# Design review: a minibinder for a PadR-family regulator

The target is a bacterial transcription regulator PadR N-terminal domain-containing protein.

Target sequence: MKNHRELLKGSTDHLLLSLIEQEPTYGYQLIKEIGKRSGGYFQFKESTLYPALHRLENEGFIEGKWERLPNGQERRYYYLTESGRRVLNEKRNEWLGFSAAVNLVIEPVKVSEGVKF

Starting binder sequence: SEEEILDLLANMKFLLFHMQVRIPGNKKYEEFWEFITEAEEMVETGEFTSEVVEELIRRVEEVDDPSLEEILRRILRNYKRLLEELLREMNQ

Backbone model:
């Protein structure tokens, strides 16, 4: 469906900003952590996630820095900016409102048992 | 370890992504990306050999471009060093 791509794009940004808020991290770690914490529901590839990180950086929501580790590897670590934090808060509030509204409609209603709805 | 090699390969692809942003449509970058993807599959299937590492090293040298920012070129050379170290470990 066409709307799947739009939903995934919005969710991708929300997932990335939320994980970067929790601690500075890098692209491959983000792919692994999203996959692990979602129980495999989200399985992002570098070809999808790296452009999203680049876009968020260009929009000023995250800041990337090349950092050299003690083992000699160099990675681009991302840090949440002040404007990124504001956007994340907006996305979090939108998700909470949306999910609550959906659940009010789709949860079964008990009838015959006298339970007030 | 397998996870350390996958981490290295994934971060090399991230570097290539940034190089591609600077020089869009560069065939050498696209071909290297595809080779790294194949190498990642070989790690997961137990087919990752010293010959694969030798090819990674050759392609790192092939994609270096004087027009890139020095920070990216330095990081690229650093990945060459890391691959050379990996090759030595595999040959011991």
């Amino acid at each position: 469906m066409k709307n799947h791509r739009e939903l995934l794009k919005g969710s991708t940004d929300h997932l990335l900003l939320s994980l970067i808020e929790q601690e500075p991290t890098y692209g491959y770690q983000l792919i692994k952590e999203i996959g692990k914490r979602s129980g495999g529901y989200f399985q992002f590839k570098e070809s999808t996630l790296y452009p999203a990180l680049h876009r968020l950086e260009n929009e000023g929501f995250i800041e990337g820095k090349w950092e050299r580790l003690p083992n000699g590897q160099e990675r681009r670590y991302y840090y949440l900016t002040e404007s990124g934090r504001r956007v994340l808060n907006e996305k979090r509030n939108e998700w909470l409102g949306f999910s609550a509204a959906v659940n009010l409609v789709i949860e079964p209603v008990k009838v015959s048992e006298g339970v007030k709805f | 370890s397998e996870e350390e090699i996958l981490d290295l390969l994934a971060n090399m692809k991230f570097l290539l992504f940034h190089m591609q942003v600077r020089i869009p449509g560069n065939k050498k970058y696209e071909e290297f990306w595809e080779f790294i993807t194949e190498a990642e599959e070989m790690v997961e299937t137990g087919e990752f050999t010293s010959e694969v590492v030798e090819e990674l090293i050759r392609r790192v040298e092939e994609v270096d471009d004087p027009s890139l920012e020095e920070i990216l070129r330095r990081i690229l050379r650093n990945y060459k060093r890391l691959l050379e170290e990996l090759l030595r470990e595999m040959n011991q």

Every structure and outcome described here is computed from models of the binding interface rather than measured.

## Helices 1 and 4 across the target's aromatic surface

Trial 1 makes two mutations in the binder's first helix, Asp7Lys and His18Phe, and with them the predicted complex seems far more loosely bound. In the parent sequence, Asp7 forms a salt bridge with the target's Arg75, hydrogen bonds to its Tyr26 and lies against its Tyr28, while His18 rests on target Trp66 and Arg76. The variant cannot be placed reliably on the target. A lysine facing Arg75 is a plausible cause, but this trial cannot separate the mutations.

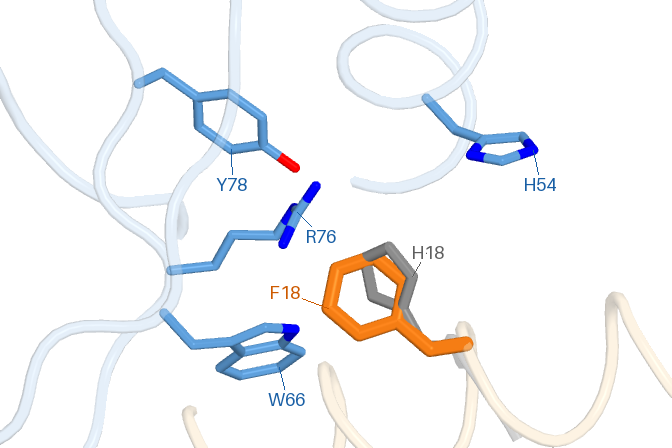
His18Phe overlaid on the parent's pose near target His54, Trp66, Arg76 and Tyr78, with the old side chain gray, the new one orange and target residues blue. Dashes in these pictures mark polar contacts in a single prediction; the description keeps to bonds found in a majority of the models.

In trial 2, modelling Leu72Ile in binder helix 4 suggests poorer binding to the target. Leu72 touches Trp66 on a target strand, whereas isoleucine finds no consistent partner, and binder Asn78 loses its hydrogen bond to the backbone of target Gly72. The two side chains are the same size, so the cost probably comes from shape, as isoleucine branches closer to the backbone.

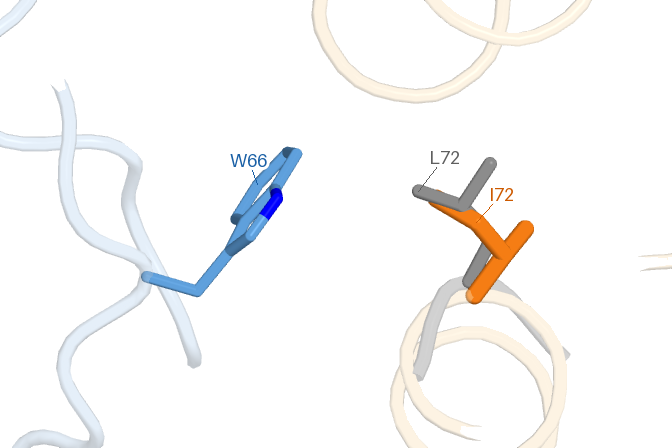
Leu72Ile beside target Trp66.

Trial 3 introduces Val21Met in helix 1, and the binder is now expected to bind less readily. Valine and methionine both lie against target His54, so the contacts do not explain the decline. The longer, more flexible methionine may cost more to hold still while gaining no new partner.

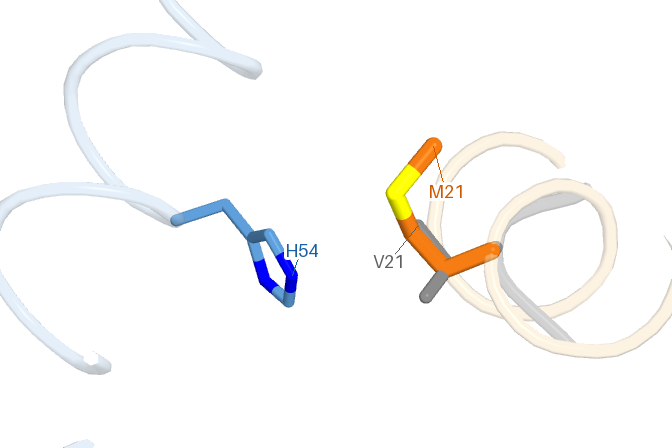
Val21Met beside target His54.

With Phe17Glu in helix 1 and Tyr79Trp in helix 4, the modelled complex of trial 4 seems much more loosely bound. Binder Phe17 normally covers Tyr50, Pro51 and His54 on a target helix, and binder Tyr79 hydrogen bonds to the backbone of target Glu74. No dependable arrangement emerges for the variant. Burying a carboxylate against those rings would probably be costly, although the bulkier tryptophan could also contribute.

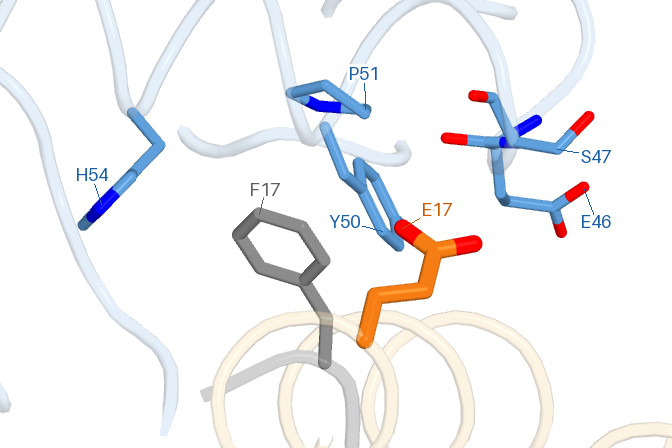
Phe17Glu overlaid on the parent's pose, with target Tyr50, Pro51 and His54.

Trial 5 tests Phe17Ile alone, and the prediction suggests much poorer binding. Isoleucine keeps target Tyr50 but no longer reaches Pro51 or His54. Nearby, binder Phe14 leaves target Trp66 and Arg76 and picks up Gly27, and binder Leu82 parts from target Gly72. Hydrophobicity alone appears insufficient here: the broad phenyl ring seems to span the target helix and help keep its neighbors seated.

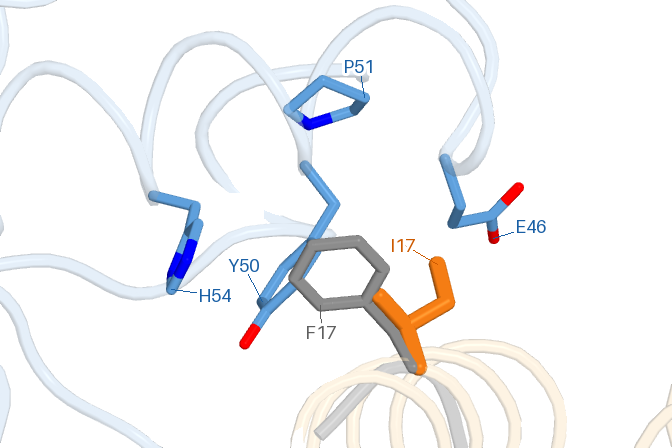
Phe17Ile with target Glu46, Tyr50, Pro51 and His54.

Trial 6 places Leu82Gln in helix 4, and the binder is predicted to engage the target less readily. Leucine lies against target Gly72 and Gln73, while glutamine retains only Gln73, and binder Leu72 also comes away from target Trp66. A polar amide may be a poorer cover for this stretch of strand than a nonpolar side chain.

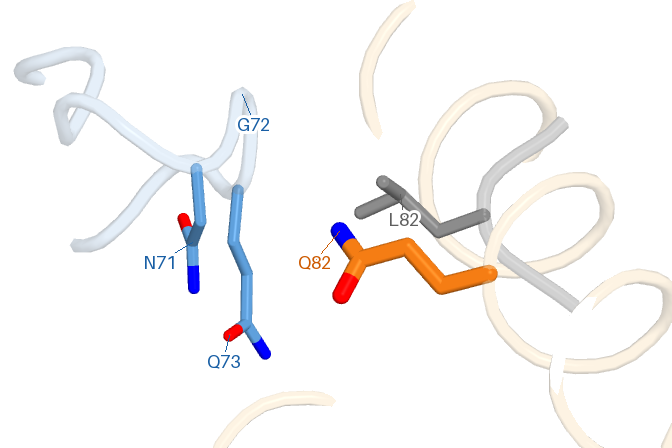
Leu82Gln with target Asn71, Gly72 and Gln73.

## The surfaces around target Arg75 and Glu46

With Asp7His in trial 7, the computed complex seems far more loosely bound. Histidine still leans on target Tyr28, but offers Arg75 a hydrogen bond in place of the salt bridge and loses the bond to Tyr26. Binder Ala10 also loses its backbone hydrogen bond to target Tyr50, and binder Trp33 leaves target Ser47. A mostly neutral ring is apparently a poor substitute for a compact negative charge.

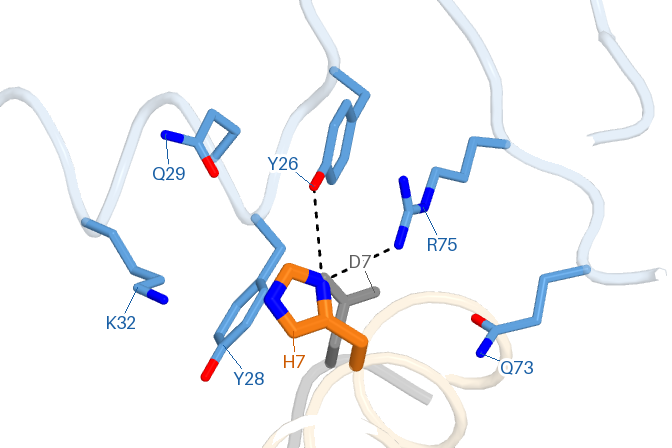
Asp7His among target Tyr26, Tyr28, Gln29, Lys32, Gln73 and Arg75.

Modelling Asp7Gly in trial 8 suggests much poorer binding. Without a side chain, the position only grazes target Tyr28 and Gln73, the links to Tyr26 and Arg75 disappear, and binder Leu15 separates from target Trp66. Glycine can also destabilize a helix. Since both a larger and a smaller residue fare badly, losing aspartate's interactions is a likelier explanation than crowding alone.

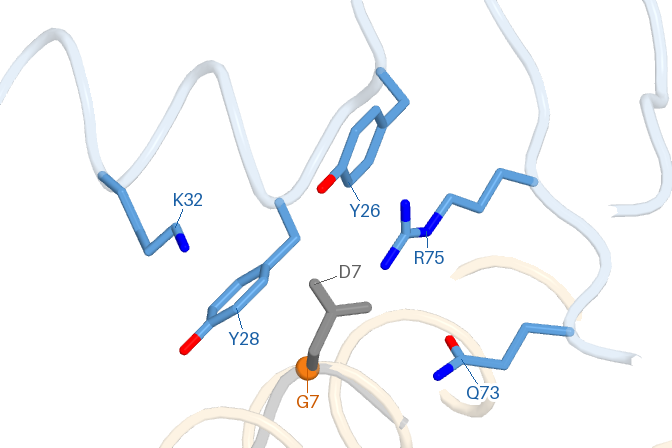
Asp7Gly among target Tyr26, Tyr28, Gln73 and Arg75.

Trial 9 brings Trp33Tyr into helix 2, and the binder is expected to bind less readily. Tryptophan spreads over target Glu46, Ser47 and Tyr50, whereas tyrosine just brushes Glu46 and Tyr50. Binder Phe14 trades target Trp66 for Leu53, binder Tyr79 gains target Gln73, and binder Leu82 loses target Gly72. The single ring seems too small to replace the indole, and the rearrangement does not make up the difference.

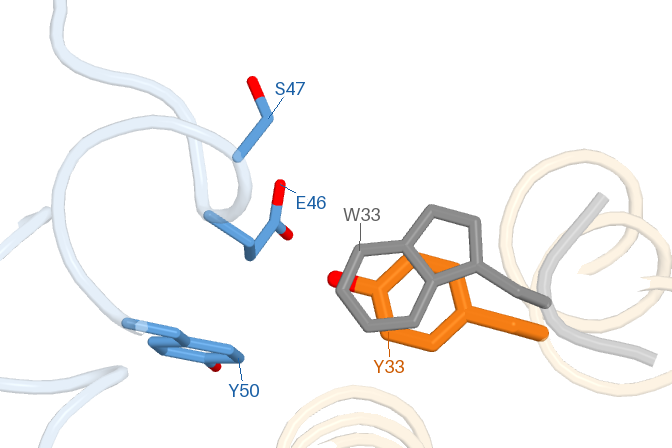
Trp33Tyr with target Glu46, Ser47 and Tyr50.

With Asp7Lys alone in trial 10, the predicted complex seems far more loosely bound. The variant has no trustworthy placement, plausibly because a positive charge replaces the partner of target Arg75. This mutation is therefore enough to produce a loss like that of trial 1, and the effect of His18Phe remains unknown.

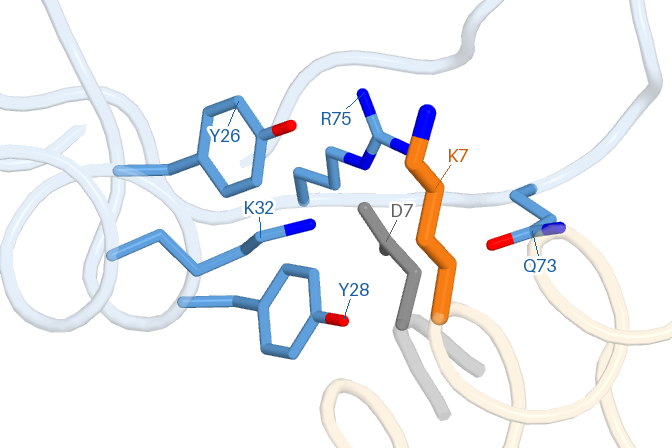
Asp7Lys with target Tyr26, Tyr28, Lys32, Gln73 and Arg75.

Trial 11 combines Lys13Tyr in helix 1 with Tyr79Lys in helix 4, and the calculation suggests poorer binding. The new Tyr13 touches target Glu46 and Ser47 but cannot form lysine's salt bridge to Glu46. Binder Lys79 preserves the hydrogen bond to the target's Glu74 backbone. Elsewhere, binder Asp7 and Ala10 lose their hydrogen bonds to target Tyr26 and Tyr50, and binder Trp33 leaves Glu46. The missing salt bridge is a reasonable suspect, but neither mutation is isolated.

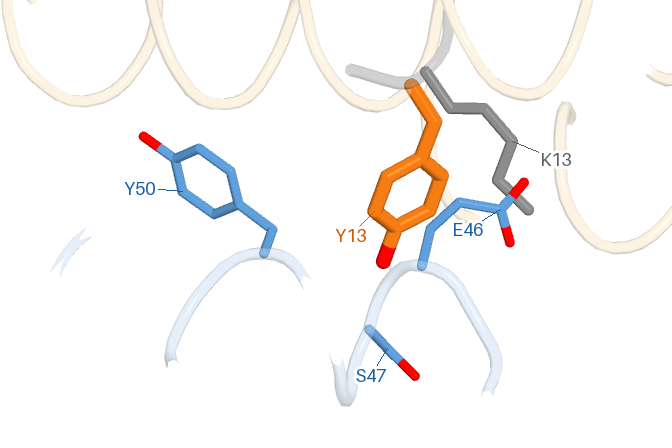
Lys13Tyr with target Glu46, Ser47 and Tyr50.

## The middle of helix 1 and the target's Gln73 strand

Trial 12 introduces Asn11Asp and His18Glu, both in helix 1, and the binder is now predicted to bind more readily. Asp11 keeps asparagine's hydrogen bond to target Gln73 and exchanges packing against Tyr26 and Arg75 for a salt bridge with Arg75. Glu18 gives up histidine's contacts with target Trp66 and Arg76 and sits near the like-charged target Glu57. Binder Leu15 and Leu72 also leave Trp66, and binder Leu82 leaves target Gly72. The salt bridge is the visible gain, but this trial cannot assign the credit. The double mutant becomes the parent sequence.

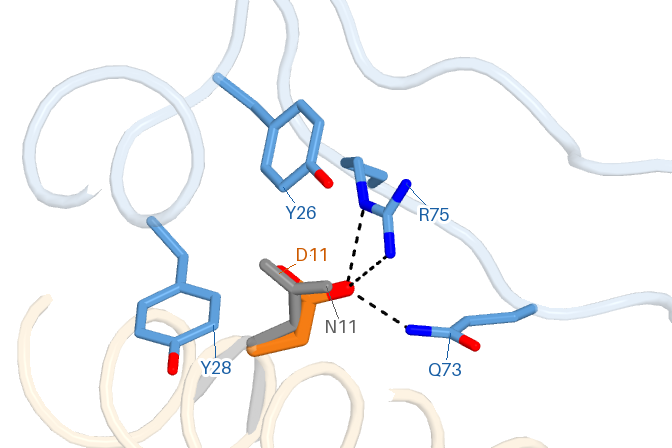
Asn11Asp with target Tyr26, Tyr28, Gln73 and Arg75.

With Ala10Ile in trial 13, the modelled complex seems more loosely bound. Isoleucine retains alanine's contact with target Tyr28 and its backbone hydrogen bond to Tyr50, and it also reaches target Glu46. Binder Glu3 and Leu6 gain contacts with Tyr28, but binder Phe14 loses target Trp66 and Arg76. The added bulk may shift helix 1, drawing its start closer at the expense of more valuable packing farther along.

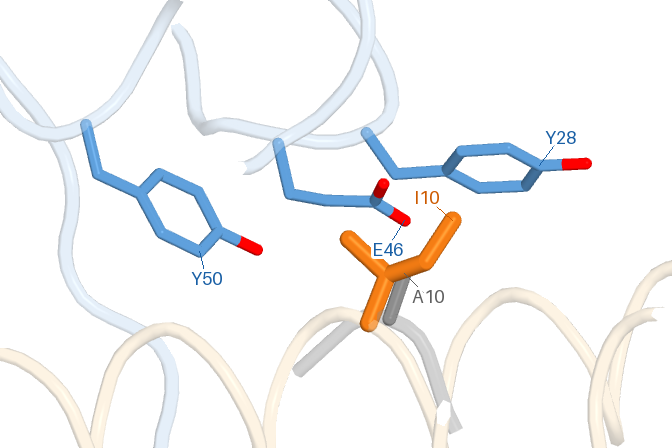
Ala10Ile with target Tyr28, Glu46 and Tyr50.

Modelling Leu82Phe in trial 14 suggests essentially unchanged binding. Phenylalanine lies against target Gln73, as leucine does. Binder Asp7 loses its polar links to target Tyr26 and Arg75, and binder Asp11 its hydrogen bond to Gln73, so the contacts do not readily explain the neutral result. Set beside Leu82Gln, it hints that nonpolar character matters more here than exact shape. The parent sequence keeps leucine.

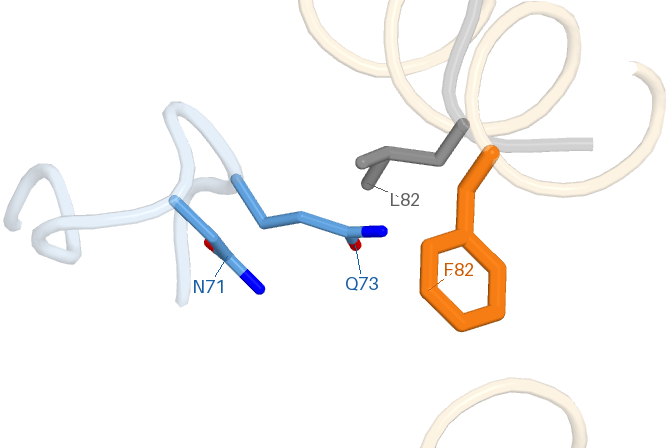
Leu82Phe with target Asn71 and Gln73.

Trial 15 applies Asp11Asn, restoring the original residue, and the binder is expected to bind more readily. Asparagine gives up the salt bridge to target Arg75, keeps the hydrogen bond to Gln73 and rests against Tyr26 again. A neutral amide may be easier to bury here, especially with binder Asp7 one turn away already pairing with Arg75.

This variant becomes the parent sequence. It differs from the start only by His18Glu, so that mutation, rather than the new salt bridge, appears responsible for the gain in trial 12. The contacts of Glu18 do not reveal why.

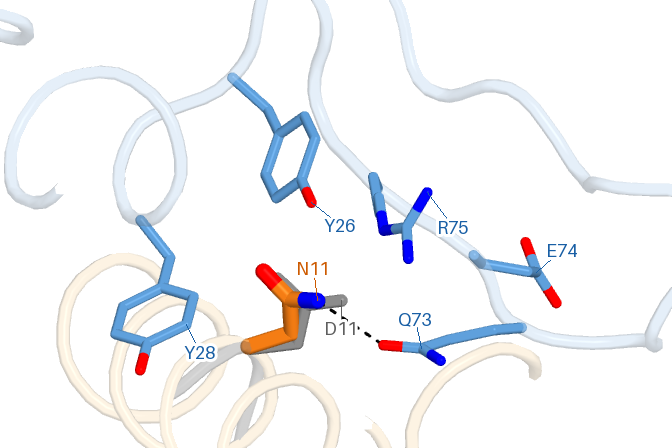
Asp11Asn with target Tyr26, Tyr28, Gln73, Glu74 and Arg75.

## The charged residues facing target Glu46

With Glu40Lys in binder helix 2, the predicted complex of trial 16 seems more tightly bound. Glu40 places a negative charge close to target Glu46, and lysine forms a salt bridge with that same residue. No other contacts change, so turning repulsion into attraction is the simplest reading. The mutation joins His18Glu in the parent sequence.

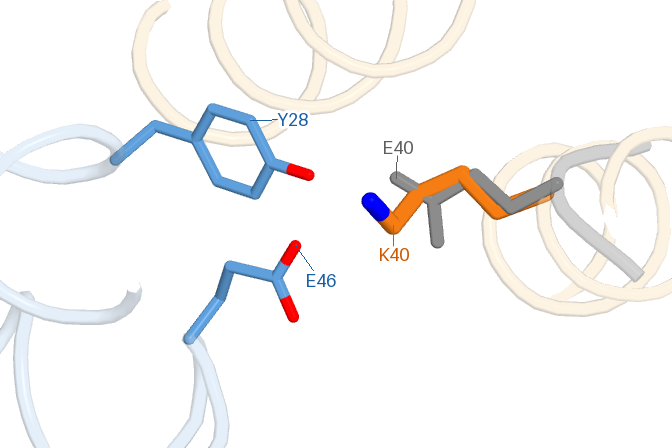
Glu40Lys with target Tyr28 and Glu46.

In trial 17, modelling Lys13His suggests poorer binding. Histidine stays against target Glu46 but loses the salt bridge. Binder Trp33 also comes off target Tyr50, while binder Leu82 regains target Gly72. As with tyrosine in trial 11, a ring preserves contact without supplying a dependable positive charge, which Glu46 seems to favor here even with binder Lys40 present. Lys13 is retained.

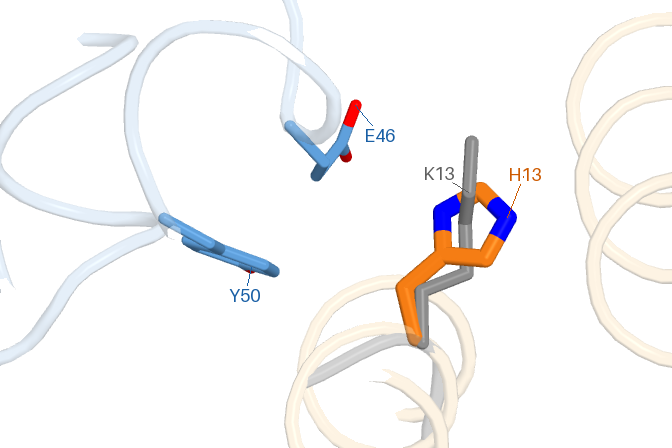
Lys13His with target Glu46 and Tyr50.

## The interface as a whole

The best design is the one from trial 16. It carries His18Glu and Glu40Lys, has a confidently modelled interface, and is predicted to bind far better than the starting design.

Final binder sequence: SEEEILDLLANMKFLLFEMQVRIPGNKKYEEFWEFITEAKEMVETGEFTSEVVEELIRRVEEVDDPSLEEILRRILRNYKRLLEELLREMNQ

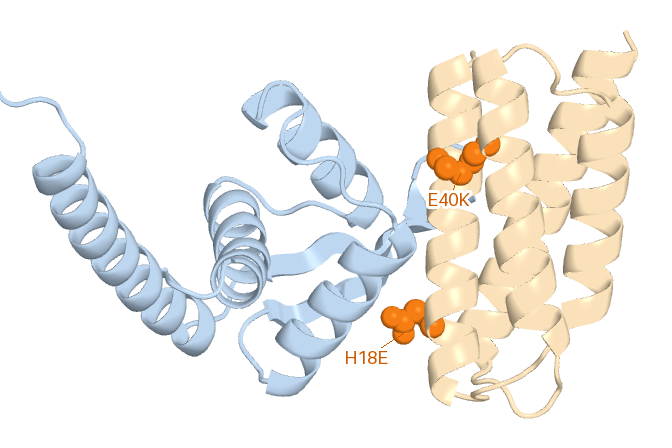
The whole final complex, with the target pale blue, the binder pale orange and the side chains of His18Glu and Glu40Lys as orange spheres.

The predictions favor a binder anchored through helix 1, with a short acidic side chain at position 7 to meet target Arg75 and Tyr26, and a broad aromatic ring at position 17 to cover target Tyr50, Pro51 and His54. Between them, they prefer a small alanine at 10 and a neutral asparagine at 11. Binder Phe14 sits among target Tyr50, Trp66, Arg76 and Tyr78. It is never mutated, but several variants with weaker predicted binding disturb its packing. Glutamate is favored over histidine at binder position 18, for reasons that remain unclear.

Around target Glu46, the models favor lysines at binder positions 13 and 40, together with the large ring system of binder Trp33. Along the target's strands, they favor nonpolar support from helix 4, with leucine at 72 against target Trp66 and either leucine or phenylalanine at 82 against target Gln73.

The changes to avoid most are replacing binder Asp7 and removing the ring of binder Phe17. Smaller predicted penalties follow extra bulk at 10 or 21, isoleucine at 72, a smaller ring at 33, a polar amide at 82 and loss of the charge at 13. An added contact or salt bridge does not by itself improve predicted binding, as positions 10 and 11 show, so each should be weighed against the packing it displaces.